User: The site on this bacterial DUF6924 domain-containing protein mixes aromatic rings with asparagines, serines and charged groups. How can a binder cover the greasy parts without leaving polar groups buried and unpaired?

The target is: MPVSTLPQTLNSLVLRTDFSDDAAWHAVCAASSAPSPEGFAAGLSFVSELRFAGLTIEEVMALAGSPRRSFVFVVDGVTVRDSEMPILVIDLLREPGRWFRVVPARMWSVENNLSLANMDFANFADNVDPDGTFRGFG

The starting minibinder, of 64 residues, is: MKSKRDELYEEIYEIALKIVRSHPLLTESEKKNLEKGLDAFLKTGLPEYVNNVFIQILRIVARK

Here is the predicted structure of the unmutated complex.
Amino acid sequence: MPVSTLPQTLNSLVLRTDFSDDAAWHAVCAASSAPSPEGFAAGLSFVSELRFAGLTIEEVMALAGSPRRSFVFVVDGVTVRDSEMPILVIDLLREPGRWFRVVPARMWSVENNLSLANMDFANFADNVDPDGTFRGFG
Amino acid sequence: MKSKRDELYEEIYEIALKIVRSHPLLTESEKKNLEKGLDAFLKTGLPEYVNNVFIQILRIVARK
């Protein structure tokens, strides 16, 4: 029985779970990987496979299996329907199942710091705006 | 008249700038790009910018 079916990736995983709008998906991918004006960029691996359509946070966590991956990005229905494209971030390590959203323009901050364990998930989750979305420190 | 925090941040900026400019494995183009991040640190006072410059250096060097 497979314990995990999330794909192995070179960079931080961005999992597509909403397949209702291909143009929105491509816009999210472009925006989240674009370098910031300061030249910072997220190292991302985008996965767009129909077998992941409609997964809940709990289902994504179950597919992750072992704690080899500390976090995951998810592009879901909320992301594709909001003009700010807020991407779901799920903790798989310290507080498994904790989540917040990040705007694509700040994807680099979350990705760079979490992938190297330079900051904890809580450092971002505790600094979201009132709507639950991280738009930068300060 | 500068606070102790402002003086510390300017010192961090100067140290980081020296490291970037003298880094033996960075190209001139890479150095210029990293300096944008240091300028952002100085302007905003947000430590994440200088932190991210060092993350970028690690990633650049690892790819070489």
């Amino acid at each position: 029985m497979p314990v995990s079916t999330l794909p192995q990736t070179l960079n931080s995983l961005v999992l597509r779970t909403d397949f209702s709008d291909d143009a929105a998906w491509h816009a999210v991918c472009a925006a989240s990987s674009a370098p910031s004006p300061e030249g910072f960029a997220a190292g991302l691996s985008f996965v767009s496979e129909l077998r992941f359509a409609g997964l809940t946070i709990e289902e994504v966590m179950a597919l992750a299996g072992s704690p080899r991956r500390s976090f995951v990005f998810v592009v879901d229905g909320v992301t594709v329907r909001d003009s700010e494209m807020p991407i779901l971030v799920i903790d798989l390590l310290r507080e498994p199942g904790r989540w917040f959203r990040v705007v694509p323009a700040r994807m680099w901050s979350v990705e760079n710091n979490l992938s190297l364990a330079n900051m904890d998930f809580a450092n971002f989750a505790d600094n979201v705006d009132p709507d639950g979305t991280f738009r930068g420190f300060g | 008249m500068k606070s102790k925090r402002d003086e510390l941040y300017e010192e961090i900026y100067e140290i980081a700038l020296k490291i970037v400019r003298s880094h033996p494995l960075l190209t001139e183009s890479e150095k210029k790009n990293l300096e944008k991040g240091l300028d952002a640190f100085l302007k905003t006072g947000l430590p994440e910018y200088v932190n991210n410059v060092f993350i970028q250096i690690l990633r650049i060097v690892a790819r070489k």

Expert: Each round tests that by editing the template, the best design so far. All structures and outcomes here are computed predictions, with no binding measurements behind them. The starting design cannot be placed on the target with confidence.

User: What happens if binder Glu48 goes to Met and Tyr49 to Asn, both in helix 3?

Expert: The pair ranks worse, so the template stays. Neither design has a reliable pose, which leaves no contacts to explain the difference.

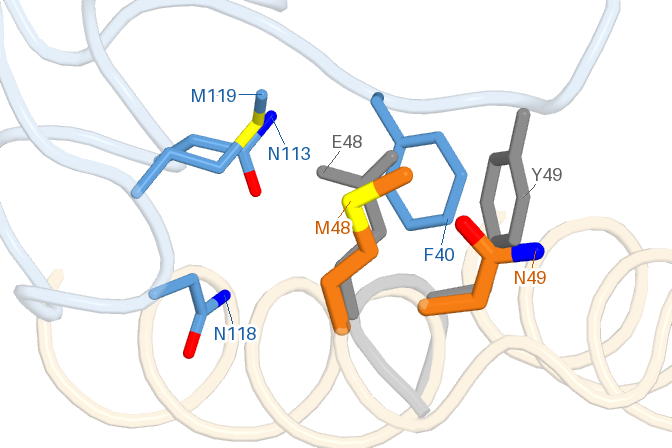
Glu48 to Met and Tyr49 to Asn (old gray, new orange) by target Phe40, Asn113, Asn118 and Met119 (blue), with the old binder laid onto the new pose. Here and below, any dashes link polar atoms that lie close in one sampled model; the text counts only contacts that most of the models share.

User: And Tyr49 to Ile with Gln56 to Ala, in the same helix?

Expert: That is a predicted loss, and both edits are dropped. The binder gives up an aromatic ring and an amide, but its placement remains too uncertain to blame either.

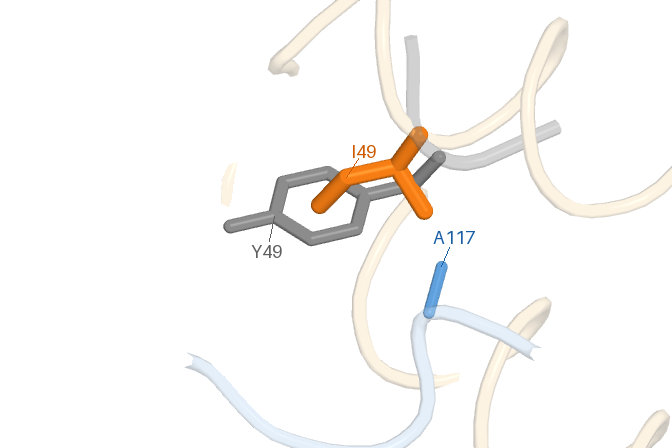
Tyr49 to Ile near target Ala117, with the old binder laid onto the new pose.

User: What about Glu48 to Asp?

Expert: It ranks better and becomes the template. A credible pose now appears, with Asp48 lying against target Trp108, Ser109 and Phe137 and hydrogen bonding to Ser109. The charge is unchanged, so a side chain shorter by one carbon probably positions the carboxylate better for that serine.

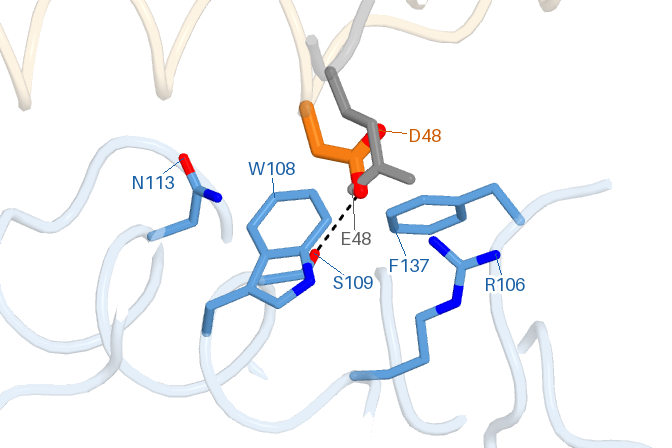
Glu48 to Asp among target Trp108, Ser109, Asn113 and Phe137.

User: Next come Leu8 to Ile in helix 1 and Asn52 to Thr in helix 3.

Expert: Together they are predicted to stabilize the complex, and both are kept. Position 8 makes no lasting target contact either way. Asn52 rests on target Phe40 and Trp108 and hydrogen bonds to Asn112 and Asn113. Threonine, offering a methyl and a hydroxyl, keeps the rings and the Asn113 bond while packing against Asn112.

Binder Gln56 now bonds to target Asn112 instead of the Gly39 backbone, Arg59 bonds to target Ser115, and Ile55 meets target Asn118, though Asn51 loses its bond to target Asn113. This rearrangement may explain the gain, but neither edit is tested alone.

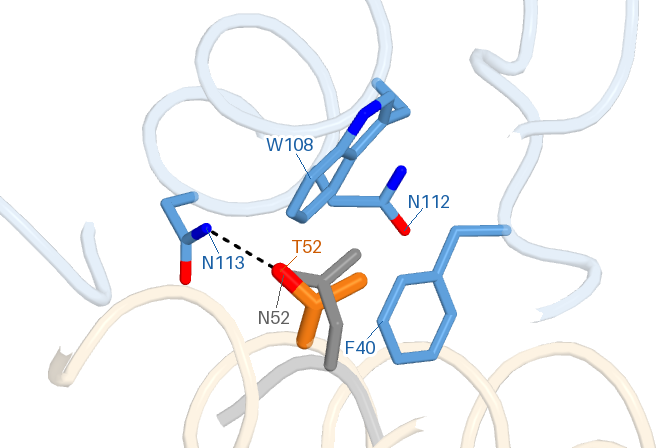
Asn52 to Thr beside target Phe40, Trp108, Asn112 and Asn113.

User: How do Leu46 to Arg, in the loop, and Leu58 to Tyr, in helix 3, fare?

Expert: They are far inferior by the score and are discarded. In the template, Leu46 covers target Phe137 and Gly138, while Leu58 grazes target Leu116. The variant has no dependable pose; either the new charge or the larger ring could be responsible.

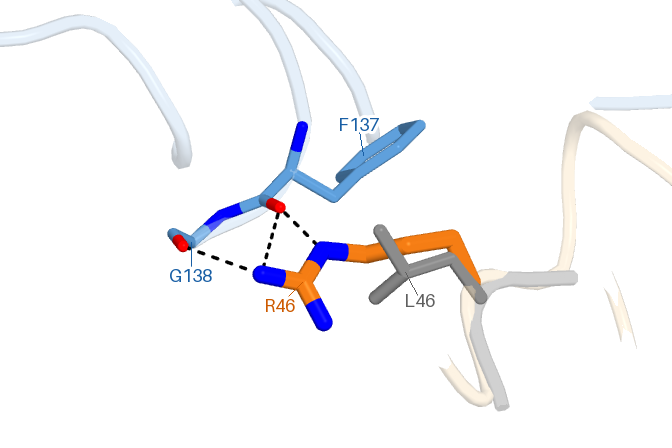
Leu46 to Arg next to target Phe137 and Gly138.

User: What does Asn33 to Met do in helix 2?

Expert: It brings a predicted gain and is carried forward. Asn33 only brushes target Glu38, whereas methionine settles on Gly39, whose exposed backbone may suit a long, flexible side chain. Binder Asn51 also gains a backbone hydrogen bond to target Asn118 and contact with Met119.

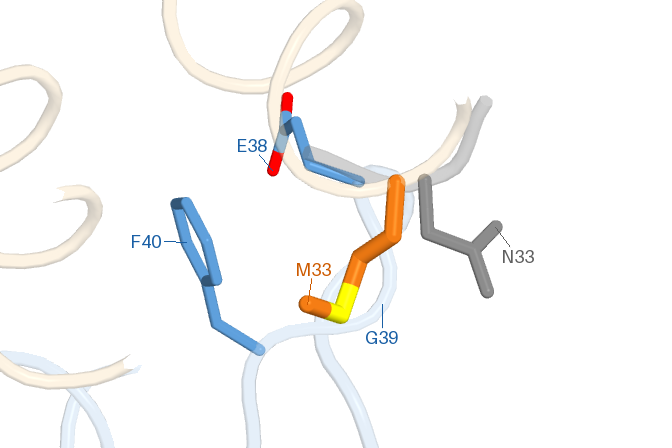
Asn33 to Met along target Glu38, Gly39 and Phe40.

User: Suppose Tyr49 goes to Trp?

Expert: The design ranks far worse, so tyrosine stays. Tyr49 lies against target Glu38 and Trp108 and hydrogen bonds to Arg106. With tryptophan the pose becomes uncertain, suggesting that a bulkier ring with no hydroxyl cannot fill the same role.

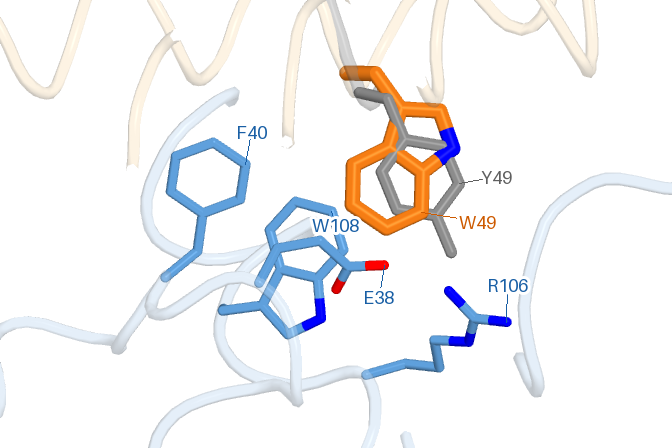
Tyr49 to Trp near target Glu38, Phe40, Arg106 and Trp108.

User: And Asp48 to Met?

Expert: A large predicted loss, and the edit is rejected. Asp48 bonds to target Ser109 and touches Phe137, while the methionine variant cannot be placed reliably. Since glutamate also trails aspartate, this position seems to need both short reach and a good hydrogen bond acceptor.

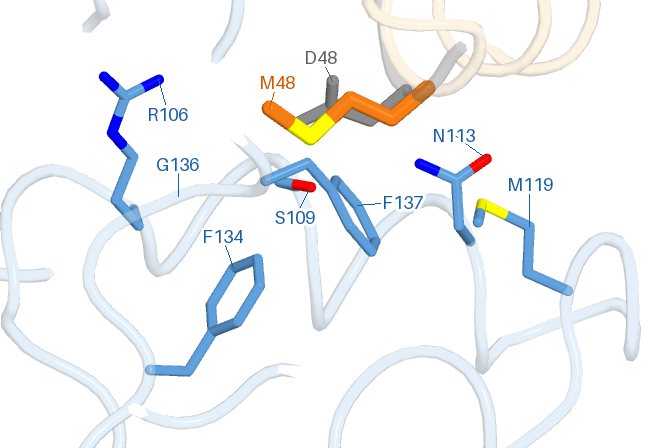
Asp48 to Met near target Ser109, Asn113 and Phe137, with the variant laid onto the earlier pose.

User: Further along helix 3, what about Ile55 to Thr?

Expert: It ranks about the same, and the template keeps isoleucine. Ile55 sits against target Asn112 and Asn118. Threonine hydrogen bonds to Asn118 and the Asn112 backbone, and reaches Leu116. Elsewhere, binder Met33 gains target Phe40, and Asn51 loses target Met119. The new bonds may only repay the cost of taking a hydroxyl out of water.

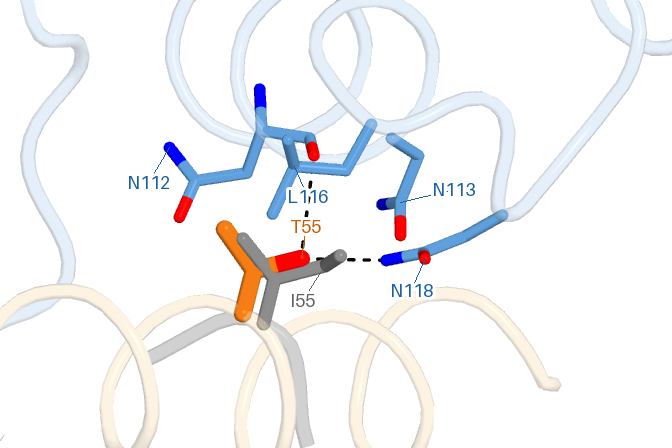
Ile55 to Thr among target Asn112, Asn113, Leu116 and Asn118.

User: What if Asp48 goes to Tyr and Ile55 to Met?

Expert: That is predicted to destabilize the complex greatly, so neither is kept. No trustworthy pose remains to show what replaces Asp48's bond to target Ser109 or Ile55's packing. Losing aspartate is the likely cause given earlier rounds, though Met55 may contribute.

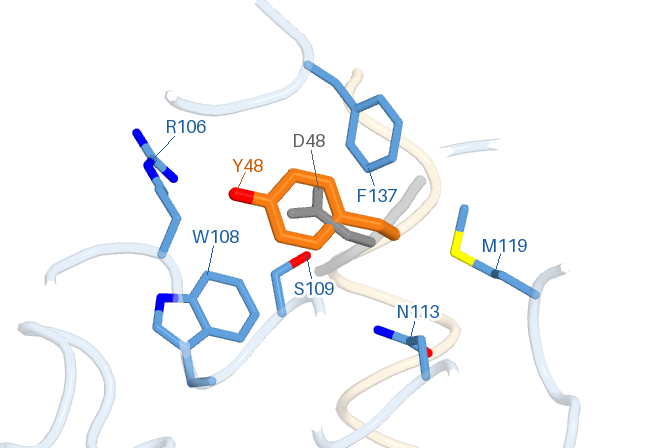
Asp48 to Tyr near target Trp108, Ser109 and Phe137, with the variant laid onto the earlier pose.

User: How about binder Gly37 to Asn, in helix 2?

Expert: It ranks far worse, and glycine remains. Gly37 just skims target Glu38 and Phe40, and asparagine leaves the binder's placement unresolved. There may be little room for a side chain where this helix passes the target loop.

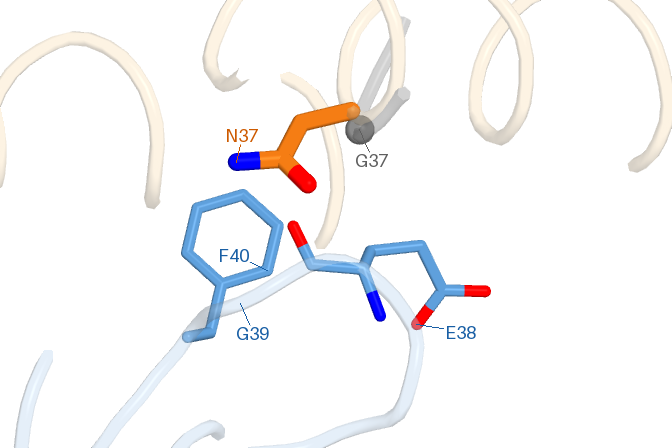
Gly37 to Asn facing target Glu38, Gly39 and Phe40.

User: Now take Leu46 to Asn, Asn51 to Gly, Val53 to Ala and Ile55 to Thr together.

Expert: The combination is superior by the score and becomes the template. Asn46 retains the packing against target Phe137 but not Gly138. Gly51 keeps the backbone bond to target Asn118 while releasing Met119, and Ala53 touches target Phe40 more lightly than valine. Thr55 again bonds to target Asn118 and the Asn112 backbone.

Meanwhile, binder Met33 reaches target Phe40, Asp48 meets target Trp108, and Lys36 bonds to the target's Pro37 backbone, while Tyr49 loses its bond to target Arg106. Smaller side chains may let helix 3 seat better. No single edit earns the credit, and Thr55 alone is about neutral.

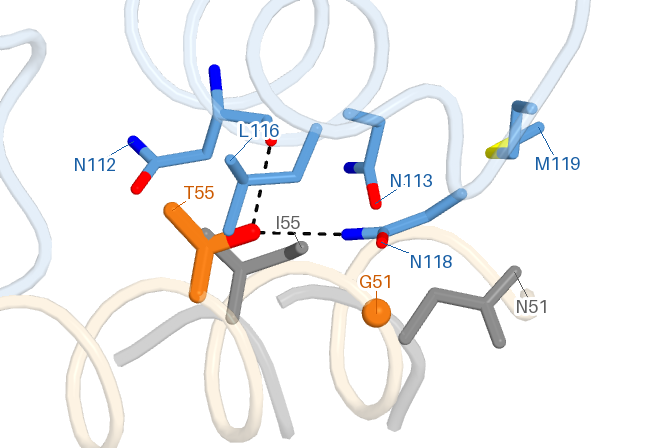
Ile55 to Thr and Asn51 to Gly by target Asn112, Leu116, Asn118 and Met119.

User: What follows from Pro47 to Leu and Val50 to Leu, early in helix 3?

Expert: A predicted gain, and both carry forward. The contacts do not explain it: Pro47's faint touch on target Met119 disappears, position 50 has no steady partner either way, and Lys36 loses its bond to target Pro37. Leucine favors helices, so the benefit may lie within the binder.

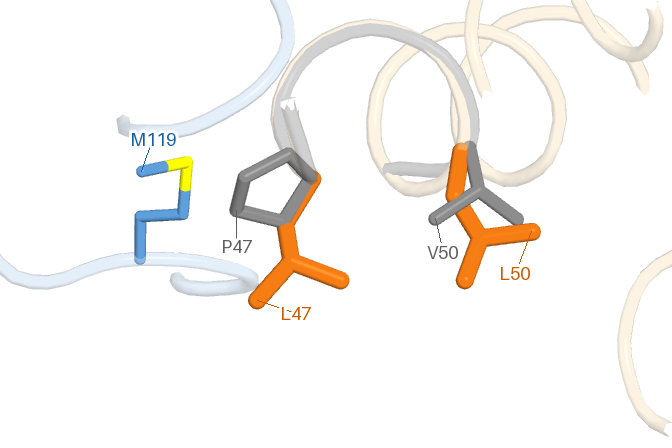
Pro47 to Leu and Val50 to Leu, shown with target Met119.

User: And binder Lys36 to Asn, in helix 2?

Expert: The ranking is essentially unchanged, so lysine stays. Both residues lean on target Glu38, which binder Tyr49 also contacts in the variant. The positive charge appears to add little here.

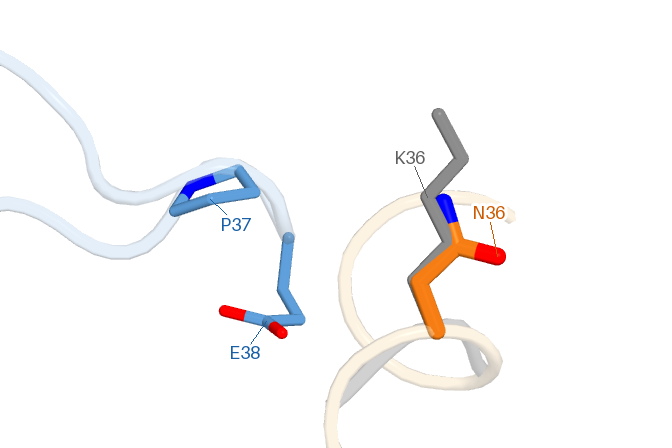
Lys36 to Asn beside target Pro37 and Glu38.

User: What about Phe54 to Leu, in helix 3?

Expert: It is about level by the score, and phenylalanine is retained. Either side chain only grazes target Asn118, so the interface probably makes little use of the ring.

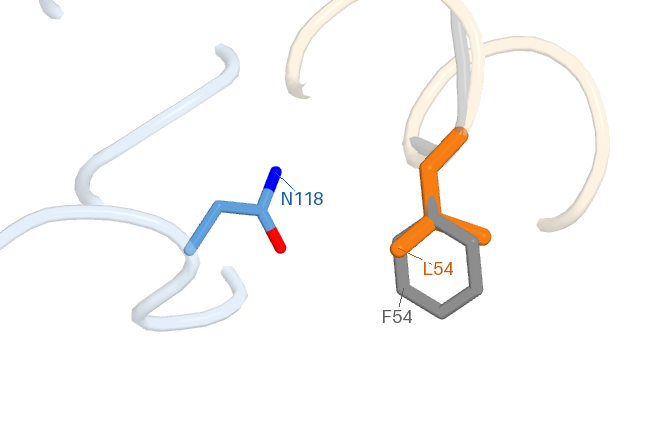
Phe54 to Leu near target Asn118.

User: How do Gly51 to Ser and Thr52 to Val compare with the template?

Expert: They rank far worse and are not adopted. Valine preserves threonine's packing against target Phe40, Trp108 and Asn112, but the side-chain and backbone bonds to Asn113 vanish. Binder Asp48 also loses its backbone bond to Asn113, and Thr55 its bond to the Asn112 backbone.

Ser51 adds a bond to target Asn113 and packing against Asn118, and Tyr49 regains target Arg106, yet these do not compensate. The missing hydroxyl at 52, crowding at 51, or both may unsettle the polar network.

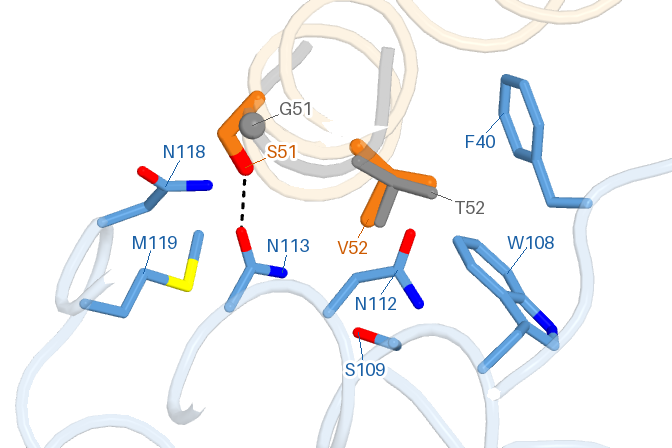
Thr52 to Val and Gly51 to Ser among target Phe40, Trp108, Asn112, Asn113 and Asn118.

User: Which design is best overall?

Expert: The template that took in Leu47 and Leu50. It also carries Ile8, Met33, Asn46, Asp48, Gly51, Thr52, Ala53 and Thr55, ranks far better than the start, and has a confidently predicted interface.

Its sequence is: MKSKRDEIYEEIYEIALKIVRSHPLLTESEKKMLEKGLDAFLKTGNLDYLGTAFTQILRIVARK

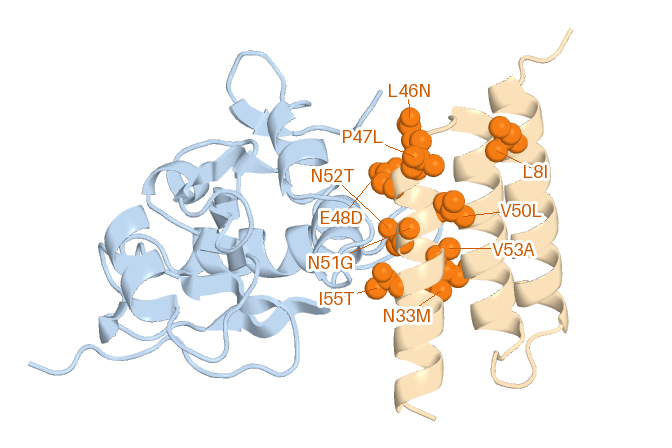
The final complex, with the target pale blue, the binder pale orange and side chains that differ from the start as orange spheres.

User: So what does this target want from a binder?

Expert: The predictions favor a helix 3 whose short polar side chains both pack and hydrogen bond: Asp48 at target Ser109, and Thr52 against target Phe40 and Trp108 with a bond to Asn113. Tyr49 covers the same rings, and Gly51 offers its backbone to target Asn118. Further along, position 55 accepts threonine or isoleucine, Gln56 bonds to target Asn112 and the Ala41 backbone, Leu58 covers target Leu116, and Arg59 forms a salt bridge with target Glu111.

At the edges, the predictions favor a flexible nonpolar Met33 over target Gly39 and Phe40, and accommodate Asn46 beside target Phe137 and Gly138. They argue against longer side chains at binder position 48, tryptophan at 49 and asparagine at 37, as well as the pairings of Arg46 with Tyr58 and Ser51 with Val52.